Antibody Fv swaps against a bacterial plasmid stabilization system protein

The surface covered by the starting antibody, on a bacterial plasmid stabilization system protein, ran from a helical face rich in aromatic and aliphatic side chains across neighboring strands and loops, with charged residues at its edges. All structures and outcomes here came from computational predictions assessed at the interface, not from measurements.

Target sequence: MRVDWTATALSDLDAIHAFIAADSPHYATAVVDRFTARCTQISAFPYSGEMVPEYQREDIREVLEYSYRMIYLVAQPVTWVLAVVHGAKPLPETPPTP

Starting Fv: VH: EVQLQQFGAELVKPGASVKISCKASGYTFTNYFIDWVKQSHGKSLEWIGDIYTGDGMTVYNQKFKGKATLTVDKSSSTAYMELRSLTSEDTAIYYCARVRGYGMIHWGQGTSVTVSS VL: DIVMTQSPSSLSVSAGEKVTMSCKSSQSLYEELLDEIFLAWYQQKPGQPPKLLISGASYRASGVPDRFTGSGSGTDFTLTISSVQAEDLAVYYCQNIHIFRKTFGAGTKLELK

This is the structural model for those sequences.
């Protein structure tokens, strides 16, 4: 299963990396590597993440990495990372789209 | 039900080391940070550091670098904190906590470490 | 380090009264890159570990009653209890929750008259 990132999700990742790198470039790299490892999990096991309770859709899943929720859409031929958000932050009322 | 189990008390001599355990249950252990917090008698809380249980990545409060070492054992779902070169200033209650999002949402009951001669 | 200053150090009130307590940080806790506020509130009852009440300055943790309200941004934050109950006797701590610089305030002790 192929995994791609929306422009929004890439922007989220960039912001997270820049924020962490201001204090620790090493840790910023490690966090990006963790998100990469989660993409491997999602590619192999698309439904291994939890259903996002805010949206209550079987095709919108999440995995947690550190303090962040990586929100993705299970689809064919591509599964999309839609957003990376902090776990305490409210989600938009409608799910992001690819 | 999420639980973080800690032993209640340790009595140790100055100069020694102690290793405190935090056994997790009720969730996927390898997906979350475990944070460690010190509370001296009648005083505020101090953050010691955290460990990501999936890969062992640690972040320490600079004050506790060299004092505390955080480790995990994935097979037993247990996090550890070792404190070395103990002094009376290390006498405190030490908590482990599971972090989800911003905050420390689940806390252990704490381990009381008493350093006396 | 980011210093967290809580006031008052203690409060004594009657059941049913409104309580407001303050937490001030030495630097802004708003991170523009992430659009996030790195502030949490905890309740610690005697003989118990702390319990998370509020994250992100204003978001109640699961199971926290509606009488607890967090507000503020930047450097000035408040926790309000709209109608204090006997079970609310505790010390309340604010915390800067930045991943590298987590610091707690000294606490505000709430007592009933």
């Amino acid at each position: 299963m192929r995994v791609d990132w929306t422009a929004t999700a890439l922007s989220d990742l960039d912001a997270i990396h820049a924020f962490i790198a201001a204090d620790s470039p090493h840790y910023a790299t490690a966090v990006v590597d963790r998100f990469t490892a989660r993409c491997t999990q999602i590619s192999a096991f698309p439904y291994s993440g939890e259903m996002v309770p805010e949206y209550q859709r079987e095709d919108i899943r999440e995995v947690l990495e550190y303090s962040y929720r990586m929100i993705y859409l299970v689809a064919q031929p591509v599964t999309w990372v839609l957003a990376v958000v902090h776990g305490a932050k409210p989600l938009p009322e409608t799910p992001p789209t690819p | 039900e999420v639980q973080l189990q800690q032993f209640g008390a340790e009595l140790v001599k100055p100069g020694a080391s102690v290793k405190i355990s935090c056994k997790a249950s009720g969730y996927t252990f390898t997906n979350y940070f475990i944070d460690w917090v010190k509370q001296s008698h009648g005083k505020s809380l101090e953050w010691i550091g955290d460990i990501y249980t999936g890969d062992g990545m640690t972040v320490y409060n600079q004050k506790f670098k060299g004092k505390a070492t955080l480790t995990v054992d994935k097979s037993s779902s247990t996090a550890y904190m070792e404190l070395r070169s103990l002094t009376s200033e290390d006498t405190a209650i030490y908590y482990c906590a599971r972090v989800r999002g911003y905050g420390m949402i689940h806390w252990g009951q704490g381990t009381s470490v008493t350093v006396s001669s | 380090d980011i210093v967290m200053t809580q006031s008052p150090s203690s409060l004594s009130v009657s059941a049913g009264e409104k309580v407001t307590m303050s937490c001030k940080s030495s630097q802004s806790l708003y991170e523009e890159l992430l659009d996030e506020i790195f502030l949490a509130w905890y309740q610690q009852k005697p003989g118990q570990p702390p319990k998370l009440l509020i994250s992100g300055a204003s978001y109640r943790a699961s199971g926290v009653p509606d009488r607890f309200t967090g507000s503020g941004s930047g450097t000035d934050f408040t926790l309000t209890i709209s109608s204090v109950q006997a079970e609310d006797l505790a010390v309340y701590y604010c915390q800067n929750i930045h991943i590298f610089r987590k610091t707690f305030g000294a606490g505000t002790k709430l007592e009933l008259k």

Binder residues are marked VH or VL and numbered sequentially along each chain, rather than by an antibody scheme; unmarked residues belong to the target. Each step was made on the reference, the best design up to then, and compared with it.

1. VH Asn31Thr, in CDR-H1, replaced an amide that hydrogen-bonded to the target's Arg38. Predicted binding was weaker, and the starting design remained the reference. The complex could not be modelled with confidence. The shorter threonine may have fallen short of Arg38, with nothing in this background to compensate.

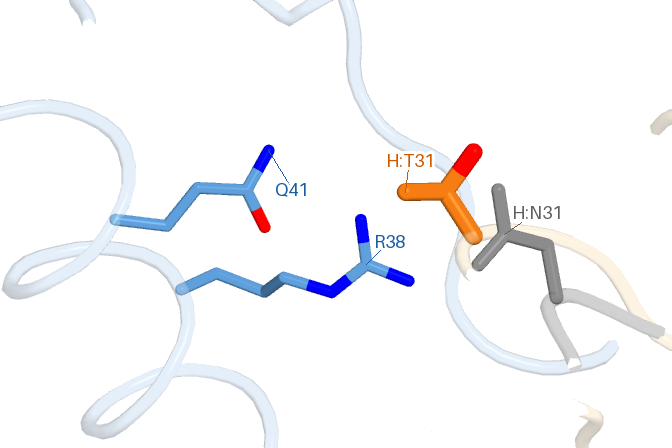
VH Asn31Thr beside target Arg38 and Gln41, with the old side chain gray, the new one orange and target residues blue. Dashes in these pictures mark polar contacts in a single prediction; the text counts only contacts that most of the models share.

2. VL Leu33Met + Arg101Trp changed a CDR-L1 leucine lying against Ala18 and Phe19 and a CDR-L3 arginine salt-bridged to Asp23. The pair made predicted binding much weaker and was dropped. No reliable binding geometry emerged. Tryptophan cannot supply the charge that paired with Asp23, a plausible cost, though the methionine may have contributed.

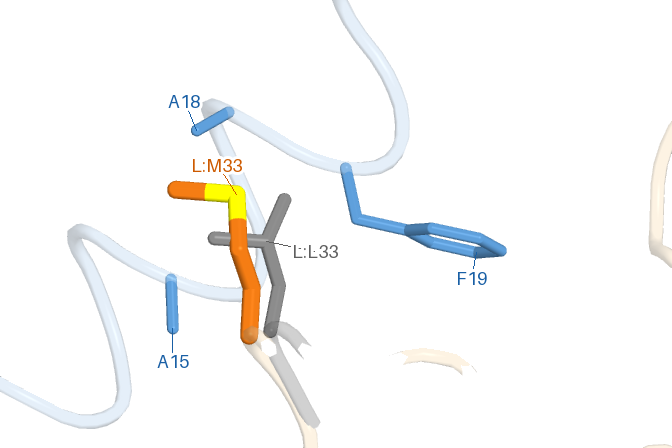
VL Leu33Met with target Ala15, Ala18 and Phe19.

3. VH Gly101Leu added a side chain in CDR-H3 where glycine had only grazed Ser67, His86, Gly87 and Ala88. Predicted binding fell sharply, so glycine stayed. The model could not settle the antibody on the target, suggesting that the loop needed either glycine's small size or its backbone freedom.

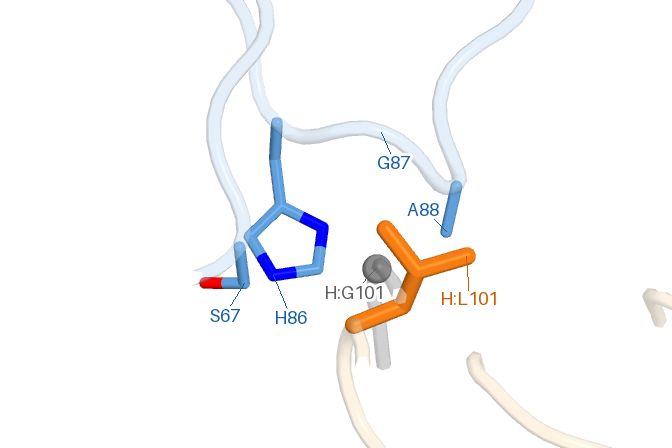
VH Gly101Leu with target Ser67, His86, Gly87 and Ala88.

4. VH Phe33Ala trimmed a CDR-H1 ring that rested on Tyr66. Predicted binding was stronger, and this became the reference. Alanine still touched Tyr66, which gained a hydrogen bond from VH Asp50. Farther away, VL Asp35 formed a salt bridge with Lys89 and VL Tyr59 reached Ala88. Removing the ring probably let the antibody seat more comfortably around Tyr66.

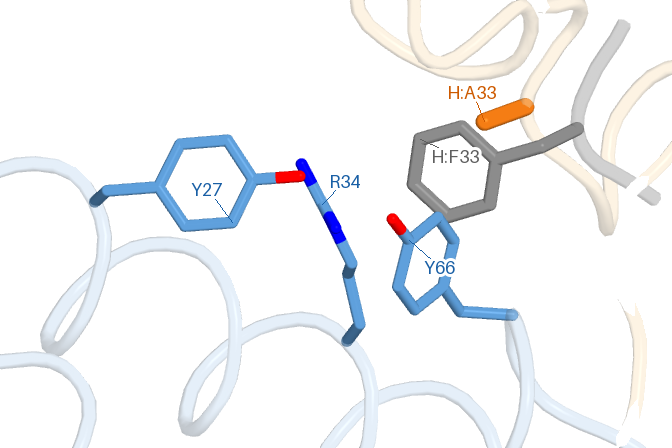
VH Phe33Ala with target Tyr27, Arg34 and Tyr66.

5. VH Asn31Gln + VH Asp50Phe + VL Asp35Trp altered three polar residues. VH Asn31 lay against Arg38 and shared a backbone hydrogen bond with Tyr66, VH Asp50 hydrogen-bonded to Tyr66, and VL Asp35 paired with Lys89. Much weaker predicted binding ruled the set out. Its placement was uncertain, but trading two interacting carboxylates for bulky rings could have both removed polar bonds and crowded the interface.

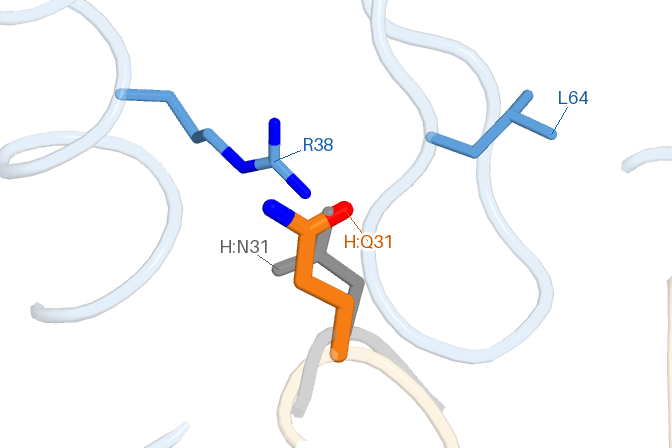
VH Asn31Gln with target Arg38 and Leu64.

6. VH Asn31Asp + VH Asp50Tyr + VL Leu34Ile revisited the same two VH residues, at Arg38 and Tyr66, along with a CDR-L1 leucine nestled among Ala15, Ile16, Phe19 and His86. Predicted binding was far weaker, and none was kept. There was no trustworthy structure to inspect. A ring at VH 50 was again a suspect, as was isoleucine's different branching in a well-enclosed site.

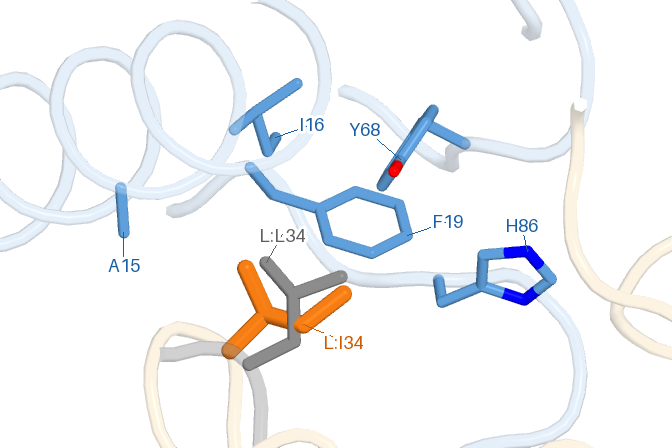
VL Leu34Ile with target Ala15, Ile16, Phe19, Tyr68 and His86.

7. VH Ala33Leu + VH Met57Leu + VL Leu33Asn changed residues that touched, respectively, Tyr66, Tyr27 and Ala30, and Ala18 and Phe19. The reference held, as predicted binding weakened. VH Leu33 still met Tyr66, but the hydrogen bond from VH Asp50 disappeared. VH Leu57 kept only Tyr27, VL Asn33 merely brushed Ala15, and VL Ile99 lost Phe19. Renewed bulk beside Tyr66 and poorer hydrophobic cover of Phe19 were both plausible causes.

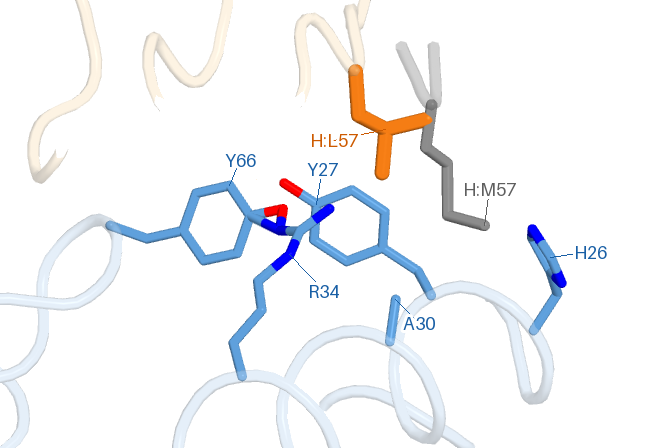
VH Met57Leu with target His26, Tyr27, Ala30, Arg34 and Tyr66.

8. VH Tyr52Met + VL Asp35Asn + VL Tyr59Trp replaced a CDR-H2 tyrosine that leaned on Arg34 and hydrogen-bonded to Glu65, the partner of Lys89, and a CDR-L2 ring against Ala88, Lys89 and Pro90. With predicted binding weaker, the swaps were discarded. VH Met52 contacted Tyr27, Val31 and Tyr66, VL Trp59 kept the old contacts, and VL Asn35 hardly reached Lys89, which paired with VL Glu36 instead. VH Thr30 and VH Asp50 gained hydrogen bonds, while VH Asp55 lost its salt bridge to Arg34. These mixed changes offered no clear explanation.

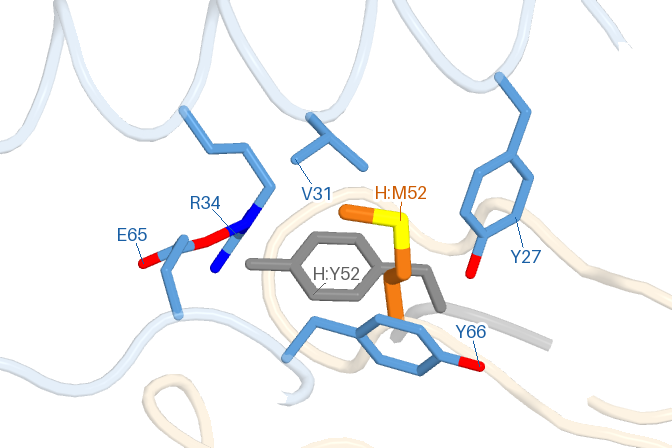
VH Tyr52Met with target Tyr27, Val31, Arg34, Glu65 and Tyr66.

9. VL Tyr59Phe + Phe100Leu took the hydroxyl off the ring near Ala88, Lys89 and Pro90, and shrank a CDR-L3 residue spanning Ile20, Asp23, Ser24 and Tyr27. This version was predicted to bind much more weakly and was set aside. The prediction gave no dependable arrangement. Leucine may have been too small to cover that stretch of target, although neither swap was tested alone.

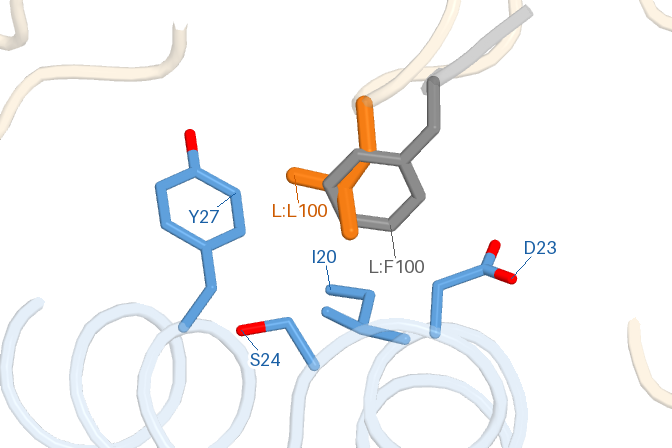
VL Phe100Leu with target Ile20, Asp23, Ser24 and Tyr27.

10. VH Tyr52Leu + VH Met57Ile + VL Glu36Trp changed the tyrosine at Arg34 and Glu65, the methionine on Tyr27 and Ala30, and a CDR-L1 glutamate that skimmed Ala88 and Lys89. Predicted binding strengthened, and all three entered the reference. VH Leu52 lay against Tyr27 and Tyr66, VH Ile57 against His26 and Tyr27, and VL Trp36 across His86, Ala88 and Lys89. VH Asp50 switched its hydrogen bond from Tyr66 to Tyr27, and the backbones of VH Thr30 and VH Gly54 bonded to Arg34 and Tyr66, respectively. The added nonpolar packing apparently helped outweigh losing the VH Ala33 contact and the VH Asp55 salt bridge, though no single swap could be credited.

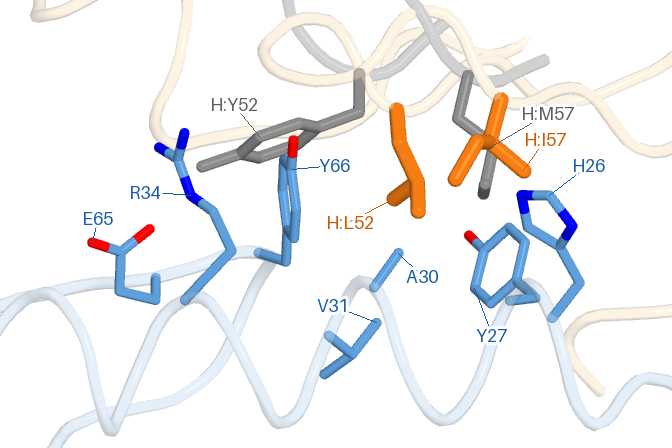
VH Tyr52Leu + Met57Ile with target His26, Tyr27, Ala30, Val31, Arg34, Glu65 and Tyr66.

11. VH Asn31Thr + Arg100Tyr replaced an asparagine hydrogen-bonded to Arg38 and to the backbones of Leu64 and Tyr66, and a CDR-H3 arginine close to the likewise positive Arg69. Predicted binding was much stronger, giving a new reference. VH Thr31 kept only the backbone bond with Tyr66, VH Tyr100 settled against Ser67 and Gly87, and VH Asp55 regained its salt bridge to Arg34. Because threonine alone had hurt in step 1, replacing charge repulsion with ring packing was the likelier source of the gain, although the background had also changed.

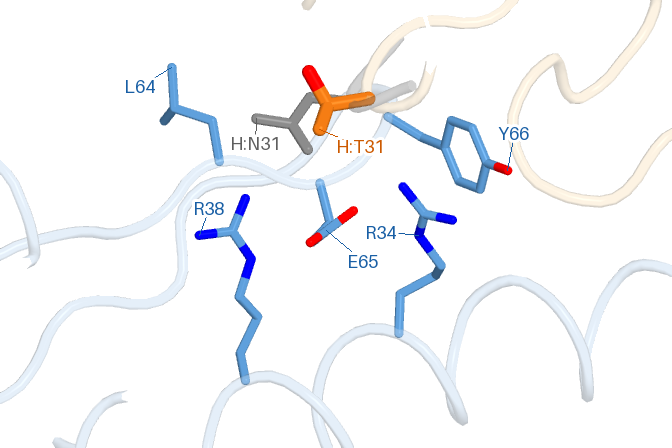
VH Asn31Thr with target Arg34, Arg38, Leu64, Glu65 and Tyr66.

12. VH Val59Asn + VL Leu33Ile + VL Tyr59Phe altered residues resting on Tyr27, on Ala18 and Phe19, and on Pro90, respectively. The result was weaker predicted binding and an unchanged reference. VH Asn59 and VL Phe59 retained their partners, VL Ile33 traded Ala18 for Ala15, and the backbone of VH Val99 bonded to Ser67. However, VH Asp50 and VH Ile57 no longer packed against Tyr27, and the Arg34 salt bridge broke. A polar amide may have loosened the cluster around Tyr27.

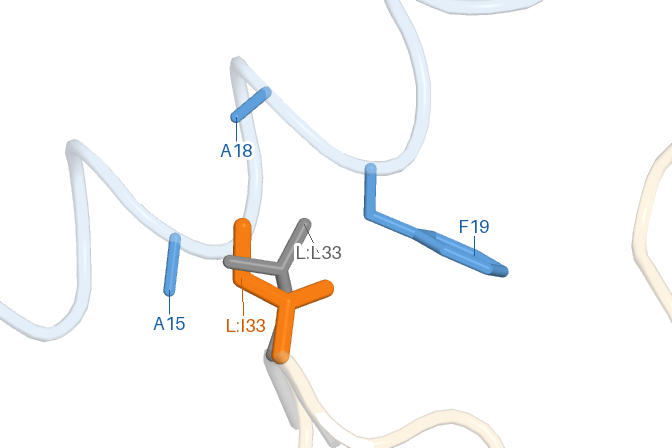
VL Leu33Ile with target Ala15, Ala18 and Phe19.

13. VH Gly101Pro put a rigid ring where glycine lightly touched Ser67, His86, Gly87 and Ala88. Predicted binding became far weaker, and the swap was rejected. Proline packed against Gly87 and Ala88, and VH Leu52 reached Val31, but VH Asp55 lost its bonds to Arg34 and Tyr66. As with leucine, added bulk or a restricted backbone probably disturbed the fit beyond CDR-H3.

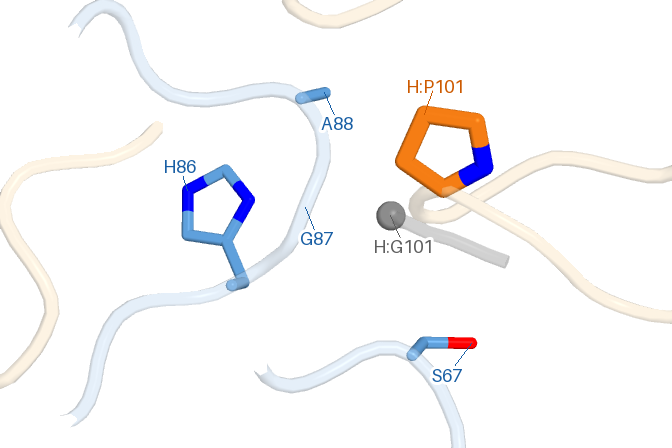
VH Gly101Pro with target Ser67, His86, Gly87 and Ala88.

14. VH Tyr100Ser removed the ring lying on Ser67 and Gly87. Tyrosine was retained, because serine gave weaker predicted binding. The new residue's backbone hydrogen-bonded to Ser67, and contacts appeared elsewhere, including the salt bridge from VL Asp35 to Lys89. Yet VH Tyr102 lost its hydrogen bond to Tyr68, and VH Asp55 let go of Arg34 and Tyr66. Since serine is also uncharged, tyrosine evidently offered more than relief from repulsion, probably through its packing.

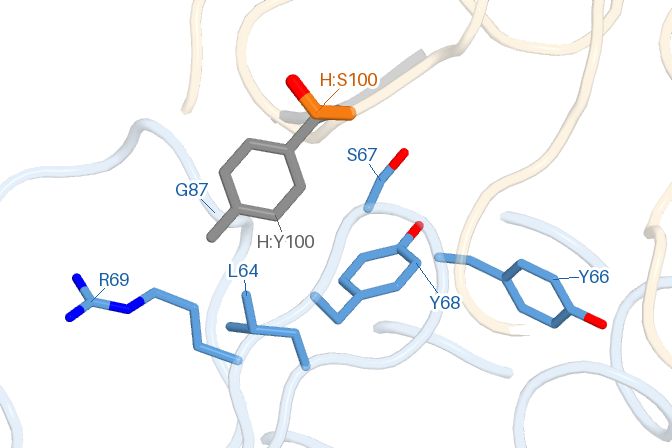
VH Tyr100Ser with target Leu64, Tyr66, Ser67, Tyr68, Arg69 and Gly87.

15. VH Tyr100Phe + VH Tyr102Trp + VL Phe100Tyr exchanged three aromatics. VH Tyr100 covered Ser67 and Gly87, VH Tyr102 touched His86 and hydrogen-bonded to Tyr68, and VL Phe100 spanned Ile20, Asp23, Ser24 and Tyr27. Predicted binding weakened, so the original rings stayed. VH Phe100 added Leu64, while VH Trp102 added Phe19 and a backbone bond to Ser67 but lost the hydrogen bond to Tyr68. VL Tyr100 bonded to Ser24 and gave up Ile20 and Tyr27. The lost contacts may have mattered more than the new ones.

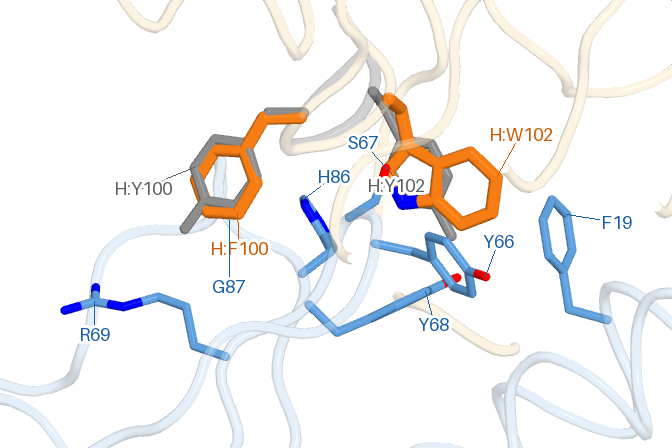
VH Tyr100Phe + Tyr102Trp with target Phe19, Tyr66, Ser67, Tyr68, Arg69, His86 and Gly87.

16. VL Tyr59Asp + Ile99Phe + Arg101Lys changed the ring on Pro90, an isoleucine against Phe19, Ile20 and Tyr27, and the arginine paired with Asp23. Binding was predicted to be weaker, and the set went no further. VL Asp59 scarcely touched Pro90, VL Phe99 lost Tyr27, and VL Lys101 formed no salt bridge. Each loss could have contributed, and positive charge alone did not reproduce arginine's hold on Asp23.

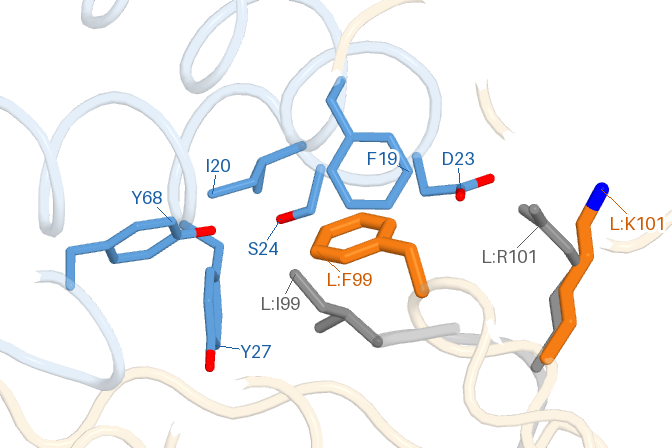
VL Ile99Phe + Arg101Lys with target Phe19, Ile20, Asp23, Ser24, Tyr27 and Tyr68.

17. VH Ile57Pro + VH Val59Leu + VL Leu33Glu replaced the isoleucine on His26 and Tyr27, the valine on Tyr27, and the leucine on Ala18 and Phe19. Weaker predicted binding left the reference in place. Both VH positions kept their partners, with proline adding Ala30, but VH Asp55 lost Arg34 and Tyr66, and VL Glu33 made only glancing contacts. Proline may have reshaped CDR-H2, and a carboxylate probably suited the nonpolar patch poorly.

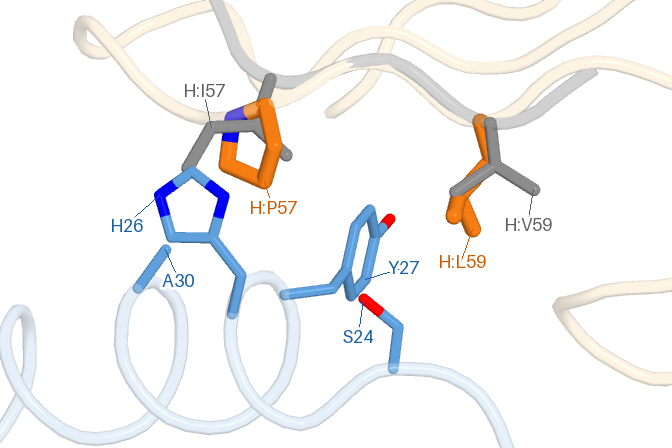
VH Ile57Pro + Val59Leu with target Ser24, His26, Tyr27 and Ala30.

The best design overall came from step 11 and carried VH Asn31Thr + Phe33Ala + Tyr52Leu + Met57Ile + Arg100Tyr together with VL Glu36Trp. Its interface was modelled with confidence, and its predicted binding was much stronger than that of the starting antibody.

Final Fv: VH: EVQLQQFGAELVKPGASVKISCKASGYTFTTYAIDWVKQSHGKSLEWIGDILTGDGITVYNQKFKGKATLTVDKSSSTAYMELRSLTSEDTAIYYCARVYGYGMIHWGQGTSVTVSS VL: DIVMTQSPSSLSVSAGEKVTMSCKSSQSLYEELLDWIFLAWYQQKPGQPPKLLISGASYRASGVPDRFTGSGSGTDFTLTISSVQAEDLAVYYCQNIHIFRKTFGAGTKLELK

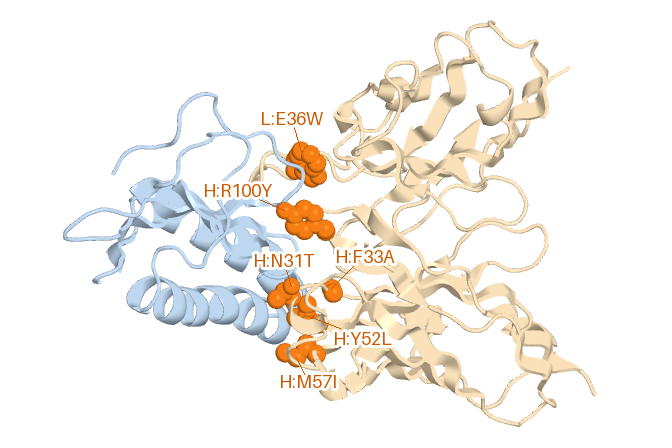
The whole final complex, with the target pale blue, the binder pale orange and side chains that differ from the start as orange spheres.

On the helical face, the predictions favored hydrophobic cover: VL Leu33, VL Leu34 and VL Ile99 around Phe19, VL Phe100 across Ile20 and Tyr27, and aliphatic side chains at VH 52, 57 and 59 around Tyr27. Near the strands and loops, they favored a small residue at VH 33 beside Tyr66, glycine at VH 101, and aromatics at VH 100 on Ser67 and Gly87, VH 102 on Tyr68 and His86, VL 36 on His86, Ala88 and Lys89, and VL 59 on Pro90. The polar anchors were VL Arg101 to Asp23, VH Asp50 to Tyr27, VH Asp55 to Arg34 and Tyr66, and backbone bonds from VH 30, 31 and 54.

The clearest things to avoid, each shown by a single swap, were leucine or proline at VH 101, phenylalanine at VH 33 and serine at VH 100. With less certainty, because the swaps came in groups, the predictions also disfavored positive charge near Arg69, rings at VH 50, polar side chains at VL 33, and replacing VL Phe100 or VL Arg101.